# Reading a minibinder's interface with ribosomal protein bS6

Our target is the small ribosomal subunit protein bS6 from Cyanophyceae.

Target sequence: MITRNYETLYIIRPDVGEEQLEQTISQFRTFLEEQGATKLKVQNRGKRRFAYPIKKLREGYYILMTYTAPGTAIAPLERAMRLNENILRFMTIVLEEETETEDAEEENPVLARA

Starting binder sequence: QASFKLPKTELSPEDIIFFLKSMIKVTIEELASGKASPAERRYLEEGLASLIRLVAETKREMAQ

The two are predicted to dock like this:
């Protein structure tokens, strides 16, 4: 299975209690481990104010996860986050290698319009 | 050479920059720890450079 380095930020509602906050963080840590993630690091960055309100809330807890996993782990993780009522937002970025010898002819909506 | 790319997101540019800067700090701490293998070290260095570029790009977009 090909694995890649991922980094996920997610934001938890500010009105959860400390026990629920810890349980939510543990839930997603365990979820990733079950999906085959390794080198998993989880950091609670604390409560931050938003630039714009999210669901009428003005702040939330920002959680960072850094991990190595097969790409197949990402869709289930983000589905679980989308379905969790305590998660306001999330974003995952991936470190990918780029090749310089790749064929330049690709069909792309941008190219078709240019 | 490896790079990060930003996906479509509902995060504000300010939150994106916070995320990227937080990851820069984490990456620097990992490099400084001395625990990375040679392969991991290369990936961390490439990732770090990519994160710095993304911060700069996002700041330019915010400045209009």

Every structure and binding outcome here is a computer prediction, and none has been measured.

## 1. Position 7

We begin by changing the binder's proline 7 to valine, and the variant is predicted to outperform the start by a wide margin. In this loop, proline rests against the target's Met91. Valine instead meets Tyr6, Thr92, Ile93 and Val94, and forms a backbone hydrogen bond with Thr92. Proline lacks an amide hydrogen, so replacing it plausibly extends the pairing between binder and target strands. This variant becomes the parent sequence, the one we build on.

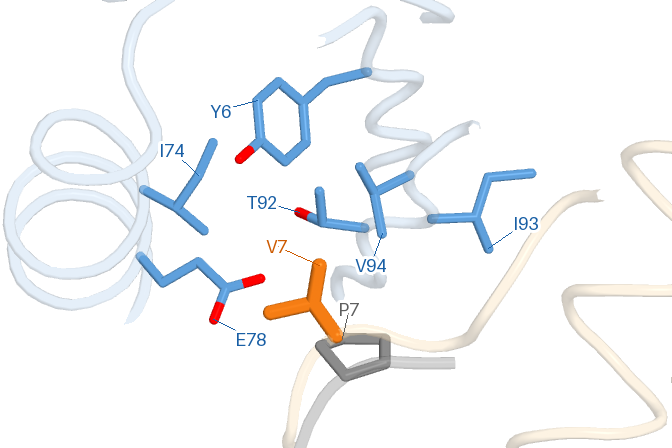
Proline 7 (gray, overlaid on the new pose) to valine (orange), near target Tyr6 and Thr92 to Val94 (blue). Here and below, any dashes link polar atoms that lie close in one sampled model; only those that persist from model to model count as bonds in the text.

## 2. Position 16

The predicted effect of isoleucine 16 to leucine on binding is strongly detrimental. From the binder's first helix, isoleucine sits against target Met91, which leucine only grazes. The two are equal in size, so shape seems to matter.

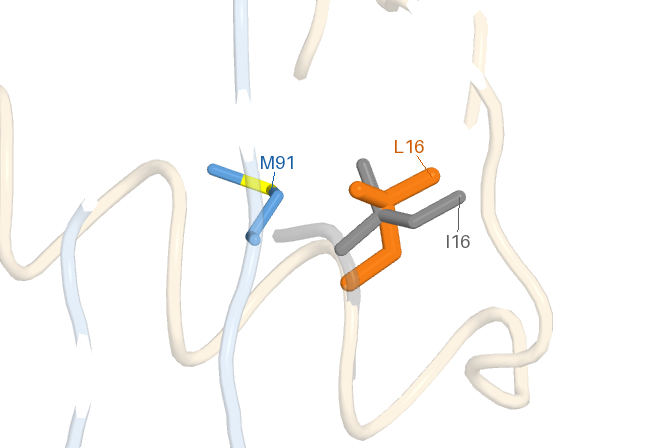
Isoleucine 16 to leucine, beside target Met91.

## 3. Positions 4, 18, 19 and 22

Now take phenylalanine 4 to valine, phenylalanine 18 to tryptophan, phenylalanine 19 to tyrosine and serine 22 to methionine. Computationally, this binder fares far worse than the parent sequence. The original residues cover a largely hydrophobic target surface, including Ile93, Phe50, Leu9 and Tyr62. The variant cannot be placed reliably, so its contacts offer no explanation.

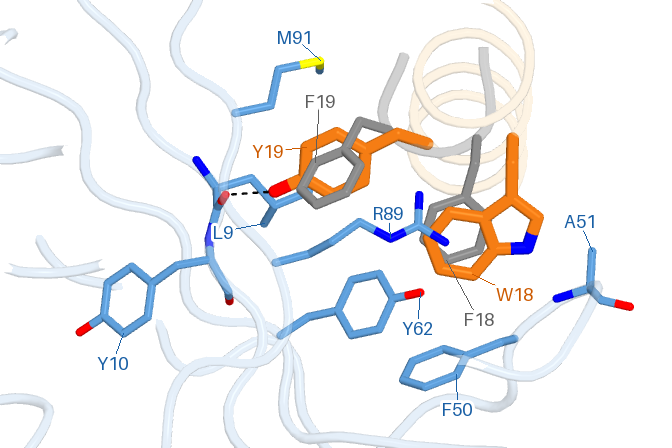
Phenylalanine 18 to tryptophan and phenylalanine 19 to tyrosine, with target Leu9, Phe50, Tyr62 and Met91.

## 4. Position 16

Isoleucine 16 to tryptophan is predicted to underperform the parent sequence severely. No dependable binding arrangement emerges. Perhaps the large ring cannot fit where isoleucine meets target Met91.

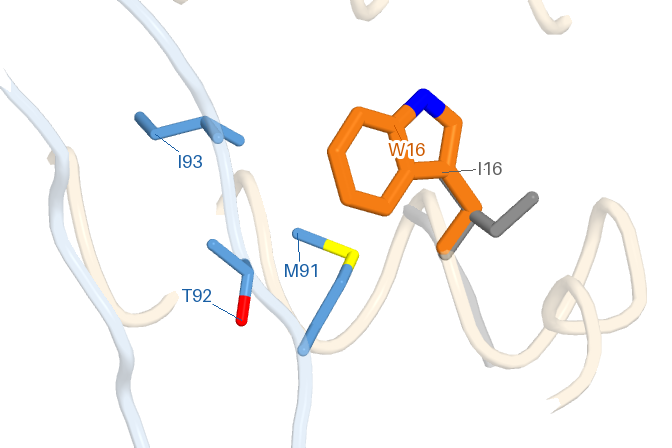
Isoleucine 16 to tryptophan, overlaid on the earlier pose beside target Met91, Thr92 and Ile93.

## 5. Positions 4, 25, 29 and 43

This step combines phenylalanine 4 to isoleucine, lysine 25 to glutamine, glutamate 29 to tyrosine and tyrosine 43 to threonine. The modelled effect is very harmful. Glutamine turns a likely repulsion from target Arg48 into a hydrogen bond. But position 29 gives up salt bridges to target Arg45 and Arg48, position 43 loses its hydrogen bonds to Glu7 and Asn108, and position 4 covers less surface. Those losses may together outweigh the gain.

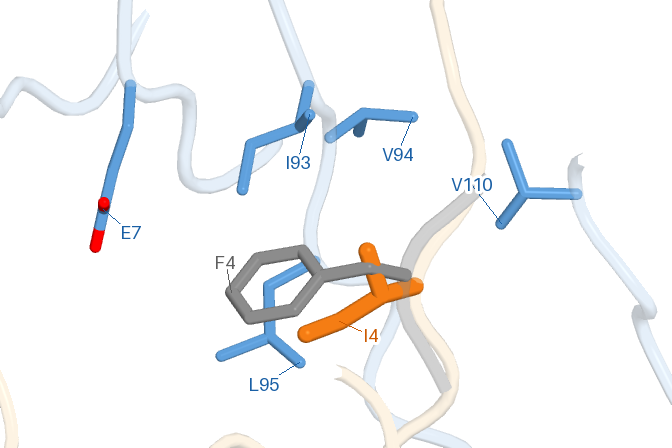
Phenylalanine 4 to isoleucine, near target Glu7, Ile93, Val94 and Leu95.

## 6. Position 42

Computationally, the binder carrying arginine 42 to lysine binds comparably to the parent sequence. Neither side chain, on the second helix, keeps a lasting contact with the target. We stay with arginine.

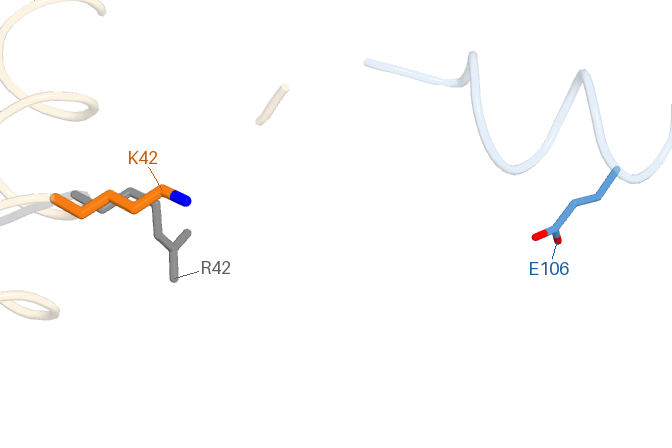
Arginine 42 to lysine, with target Glu106.

## 7. Positions 1, 2, 3 and 22

Next come glutamine 1 to tyrosine, alanine 2 to methionine, serine 3 to lysine and serine 22 to tryptophan. The set underperforms the parent sequence in the prediction. Backbone bonds to target Glu96 and Glu98 survive, and tryptophan reaches beyond Tyr62 to Leu9, Arg45, Arg48 and Leu64. However, binder Ser3's hydrogen bond to Glu98 disappears, as does Ala2's contact with Glu97. Notice that touching more residues need not help.

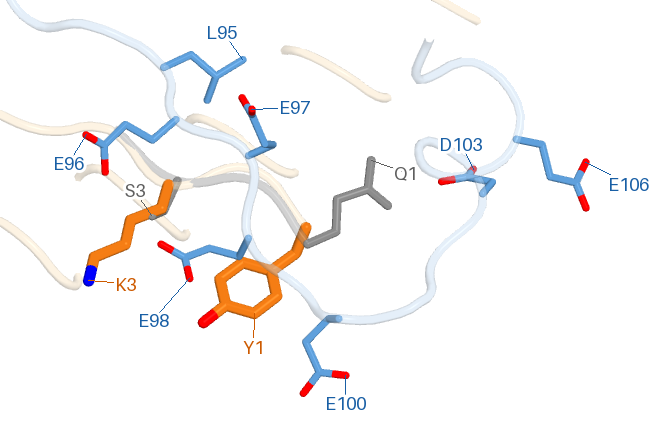
Glutamine 1 to tyrosine and serine 3 to lysine, near target Glu96, Glu98 and Glu100.

## 8. Positions 23, 29, 42 and 43

Consider methionine 23 to tyrosine, glutamate 29 to tyrosine, arginine 42 to lysine and tyrosine 43 to asparagine. Their computed effect is detrimental. Binder Tyr23 adds hydrogen bonds to the target backbone at Glu7, Leu9 and Met91. Yet, as in step 5, the salt bridges from position 29 and the hydrogen bonds from position 43 vanish, which could mask any benefit.

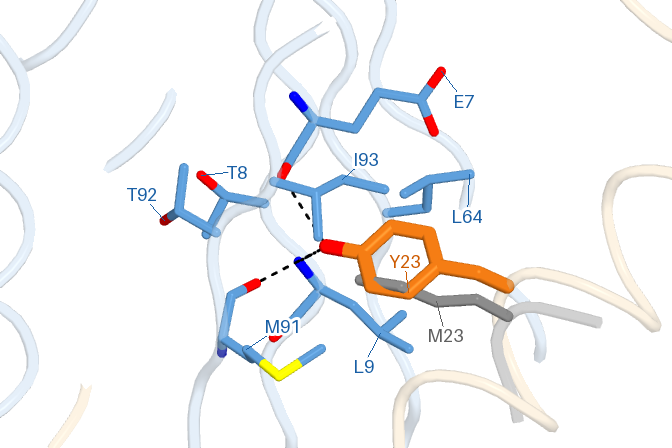
Methionine 23 to tyrosine, among target Glu7, Leu9, Leu64, Met91 and Ile93.

## 9. Position 29

With glutamate 29 to alanine, the binder is predicted to bind less well than the parent sequence. Alanine cannot pair with target Arg45 and Arg48, and binder Glu30 also loses its salt bridge to target Lys41. This lone substitution suggests that negative charge is useful opposite that basic patch.

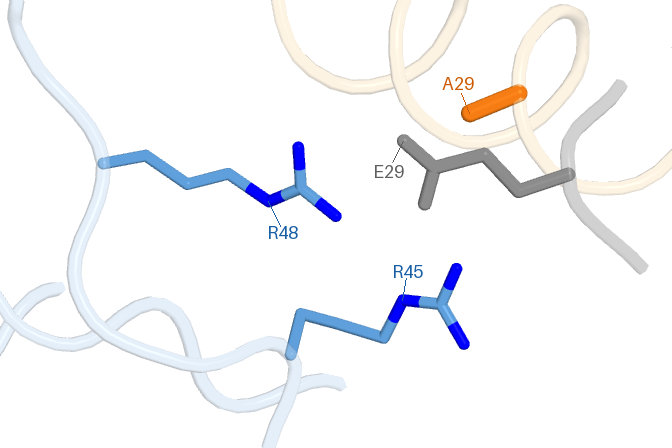
Glutamate 29 to alanine, facing target Arg45 and Arg48.

## 10. Positions 2, 7, 20 and 42

Here we have alanine 2 to asparagine, valine 7 to serine, leucine 20 to isoleucine and arginine 42 to tyrosine. Predicted binding falls far behind the parent sequence, and the modelled complex is unreliable. Losing valine's hydrophobic contact with target Tyr6 and Val94 is one suspect, but binder Ala2 and Leu20 also touch the target, so we cannot assign blame.

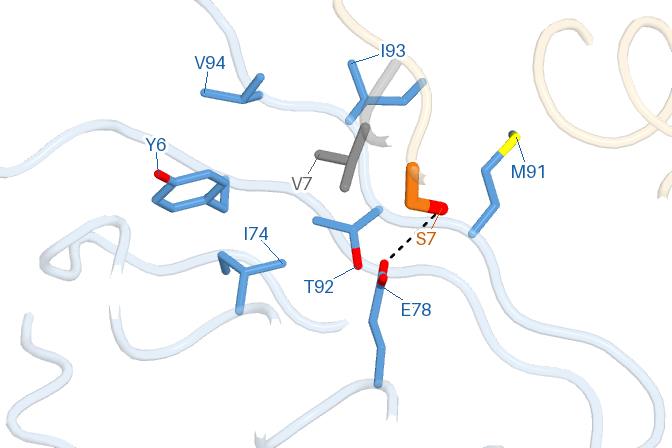
Valine 7 to serine, with target Tyr6 and Met91 to Val94.

## 11. Position 19

The predicted effect of phenylalanine 19 to methionine is strongly favorable. From the first helix, both side chains meet the same target residues: Leu9, Ile11, Arg89, Phe90 and Met91. The contacts alone therefore don't explain the gain. A flexible methionine may settle onto this sheet more comfortably than a rigid ring. We carry it forward in the new parent sequence.

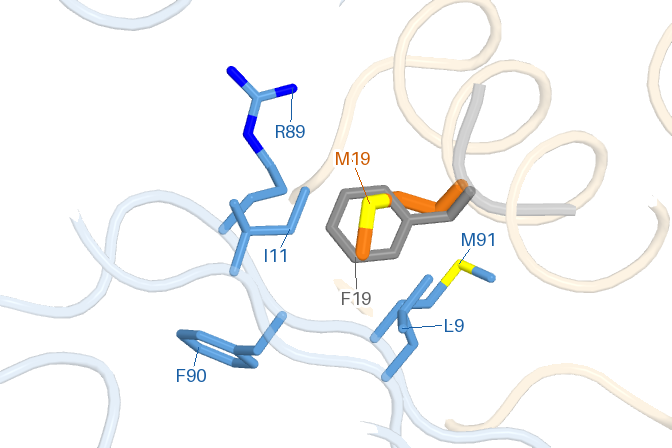
Phenylalanine 19 to methionine, against target Leu9, Ile11 and Arg89 to Met91.

## 12. Positions 5, 18, 26 and 47

This step brings lysine 5 to glutamate, phenylalanine 18 to methionine, valine 26 to aspartate and glycine 47 to lysine. Computationally, the variant binds better than the parent sequence and takes its place.

Look at the charges. Binder Asp26 forms salt bridges with target Arg45 and Arg48, while binder Glu29 lets go of Arg48. On the second helix, Lys47 pairs with target Glu7, and elsewhere binder Glu10 picks up target Arg82. The binder's Met18 keeps target Phe50, Tyr52 and Ile54 but loses Ile11, and position 5 keeps its backbone bond. Better charge matching is a plausible cause, though no substitution is tested alone.

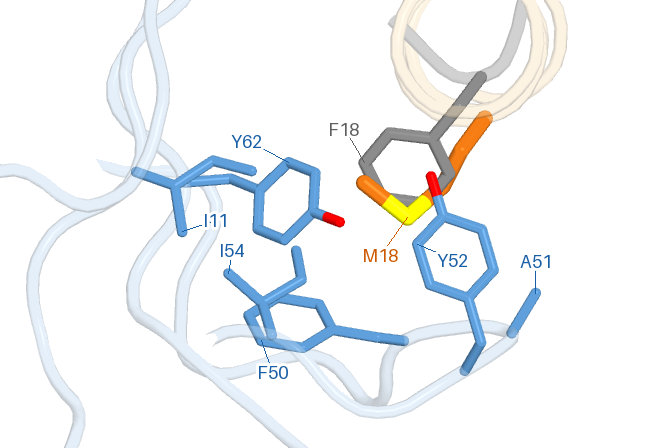
Phenylalanine 18 to methionine, near target Ile11, Phe50, Tyr52 and Ile54.

## 13. Position 5

Glutamate 5 to arginine roughly matches the parent sequence in predicted binding. This strand residue retains its backbone bond to target Val94 and adds a salt bridge to Glu96. Competition from water may leave such a pair worth little. Glutamate stays.

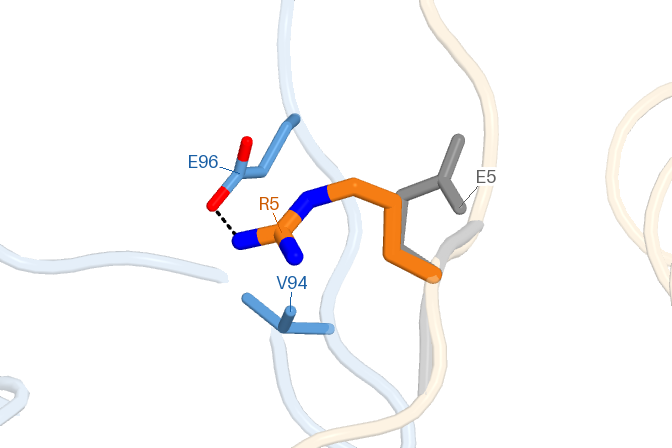
Glutamate 5 to arginine, beside target Val94 and Glu96.

## 14. Positions 1, 6, 29 and 47

Take glutamine 1 to methionine, leucine 6 to lysine, glutamate 29 to serine and lysine 47 to leucine. The expected effect on binding is unfavorable. Contacts at position 1 are unchanged, and position 29 no longer holds the target anyway. The likelier costs are position 6 leaving target Met91 and position 47 losing its salt bridge to target Glu7.

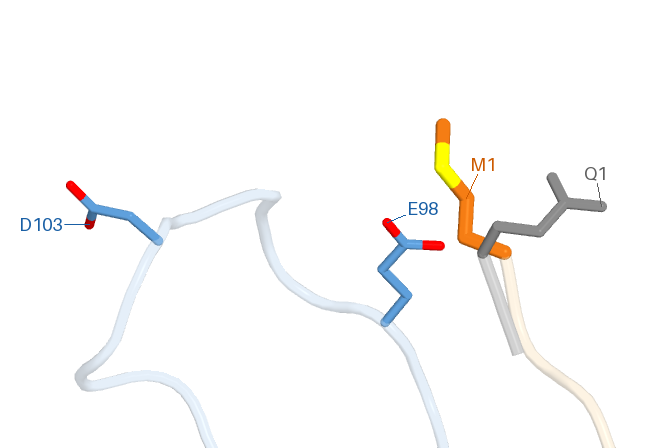
Glutamine 1 to methionine, with target Glu98 and Asp103.

## 15. Positions 1, 4, 14 and 22

Now we combine glutamine 1 to tyrosine, phenylalanine 4 to glutamine, glutamate 14 to alanine and serine 22 to methionine. Computed binding is far poorer than for the parent sequence. Position 4 releases target Ile93, Val94 and Leu95, and the backbone bonds to Glu96 and Glu98 go too, suggesting that the binder's strand frays without its hydrophobic anchor. Position 22 also loses a hydrogen bond to target Arg48, so the causes remain entangled.

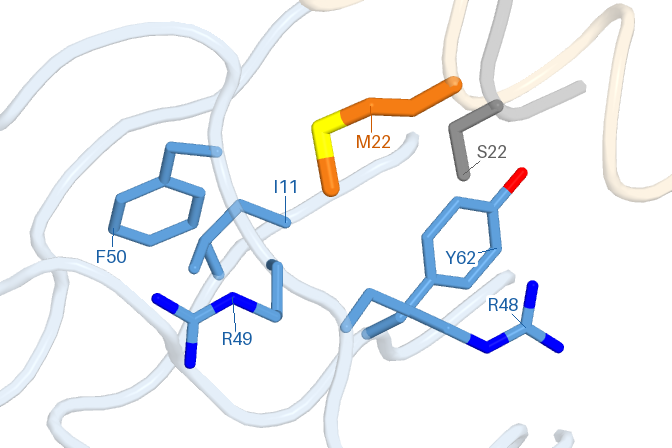
Serine 22 to methionine, near target Arg48, Phe50 and Tyr62.

## 16. Position 3

Serine 3 to arginine is predicted to be about level with the parent sequence. Both residues bond to target Glu96 through the backbone, which may explain the indifference. We keep serine.

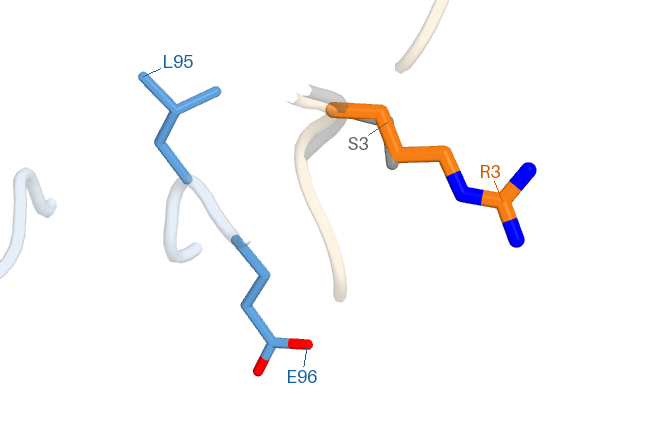
Serine 3 to arginine, beside target Leu95 and Glu96.

## 17. Position 10

The modelled effect of glutamate 10 to lysine is essentially neutral. A salt bridge from this binder loop to target Arg82 gives way to neighboring positive charges, so that pairing apparently contributes little. The parent sequence stands.

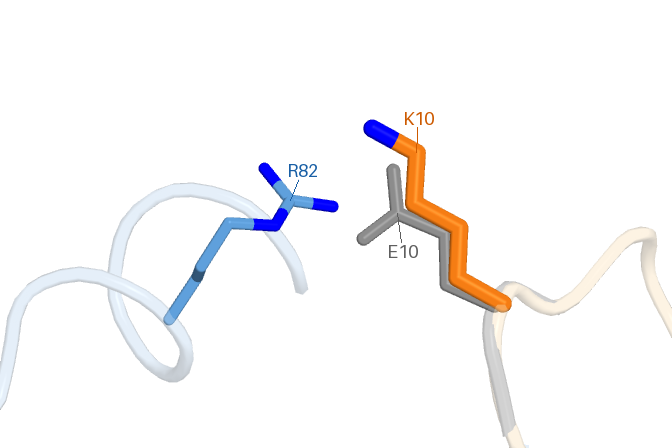
Glutamate 10 to lysine, near target Arg82.

## 18. Position 5

Computationally, the binder carrying glutamate 5 to phenylalanine binds much like the parent sequence, which we retain. The ring lies against target Glu96 and Glu98, and the backbone bond to Val94 persists. Acidic, basic and aromatic residues fare alike here, pointing to the backbone as what counts.

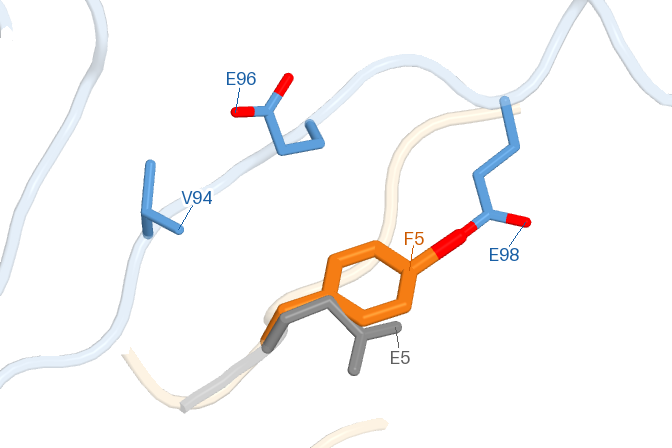
Glutamate 5 to phenylalanine, with target Val94, Glu96 and Glu98.

## 19. Positions 1, 4, 18 and 30

Consider glutamine 1 to glutamate, phenylalanine 4 to methionine, methionine 18 to glutamate and glutamate 30 to isoleucine. Together they are predicted to underperform the parent sequence. Position 4 keeps its partners, and position 30 has little to lose. But binder Glu1 drops the backbone bond to target Glu98, and Glu18 largely withdraws from the target's Phe50, Tyr52 and Ile54. A carboxylate probably suits neither the acidic tail nor that hydrophobic loop.

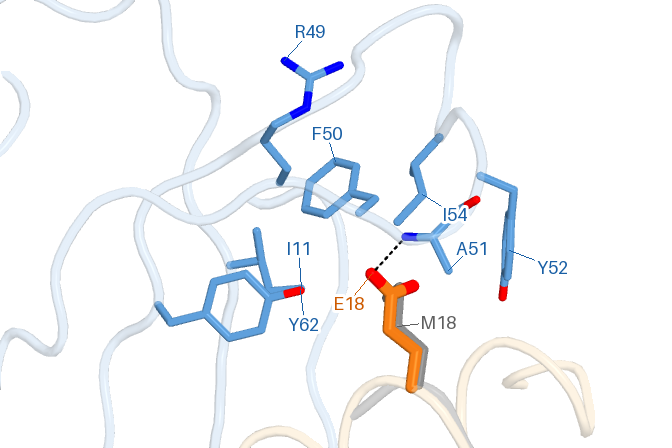
Methionine 18 to glutamate, near target Phe50, Ala51, Tyr52 and Ile54.

## What the predictions favor

The best design overall comes from step 12, with a confidently modelled interface and far better predicted binding than the start. Its changed residues are Glu5, Val7, Met18, Met19, Asp26 and Lys47.

Final sequence: QASFELVKTELSPEDIIMMLKSMIKDTIEELASGKASPAERRYLEEKLASLIRLVAETKREMAQ

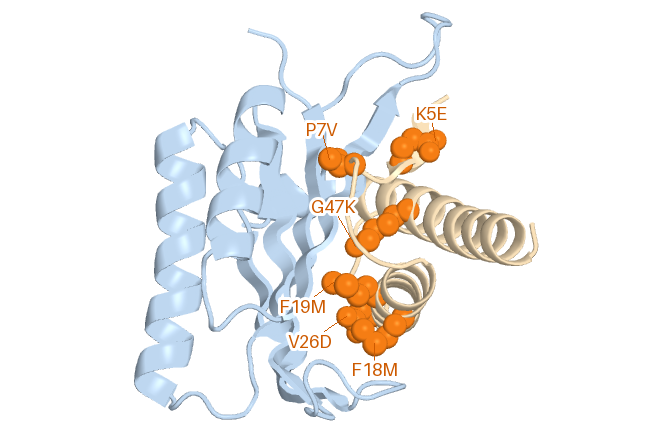
The final complex, with the target pale blue, the binder pale orange and side chains that differ from the start as orange spheres.

So what does bS6 want? First, the predictions favor a binder strand paired along target Thr92 to Glu98, with valine at position 7 and probably a large hydrophobic residue at 4. Positions 3 and 5 tolerate varied side chains.

Second, they favor well-fitted hydrophobic residues on the first helix: methionine at 19, isoleucine at 16 and, less certainly, a nonpolar residue at 18 against the target's Phe50 loop.

Third, they favor an acid at binder position 26 or 29 facing target Arg45 and Arg48. Combined substitutions also point to keeping a small Ser22, and Tyr43 and Lys47 opposite target Glu7.

They argue against proline at 7, leucine or tryptophan at 16, and, more tentatively, polar replacements at binder positions 4, 6 and 18.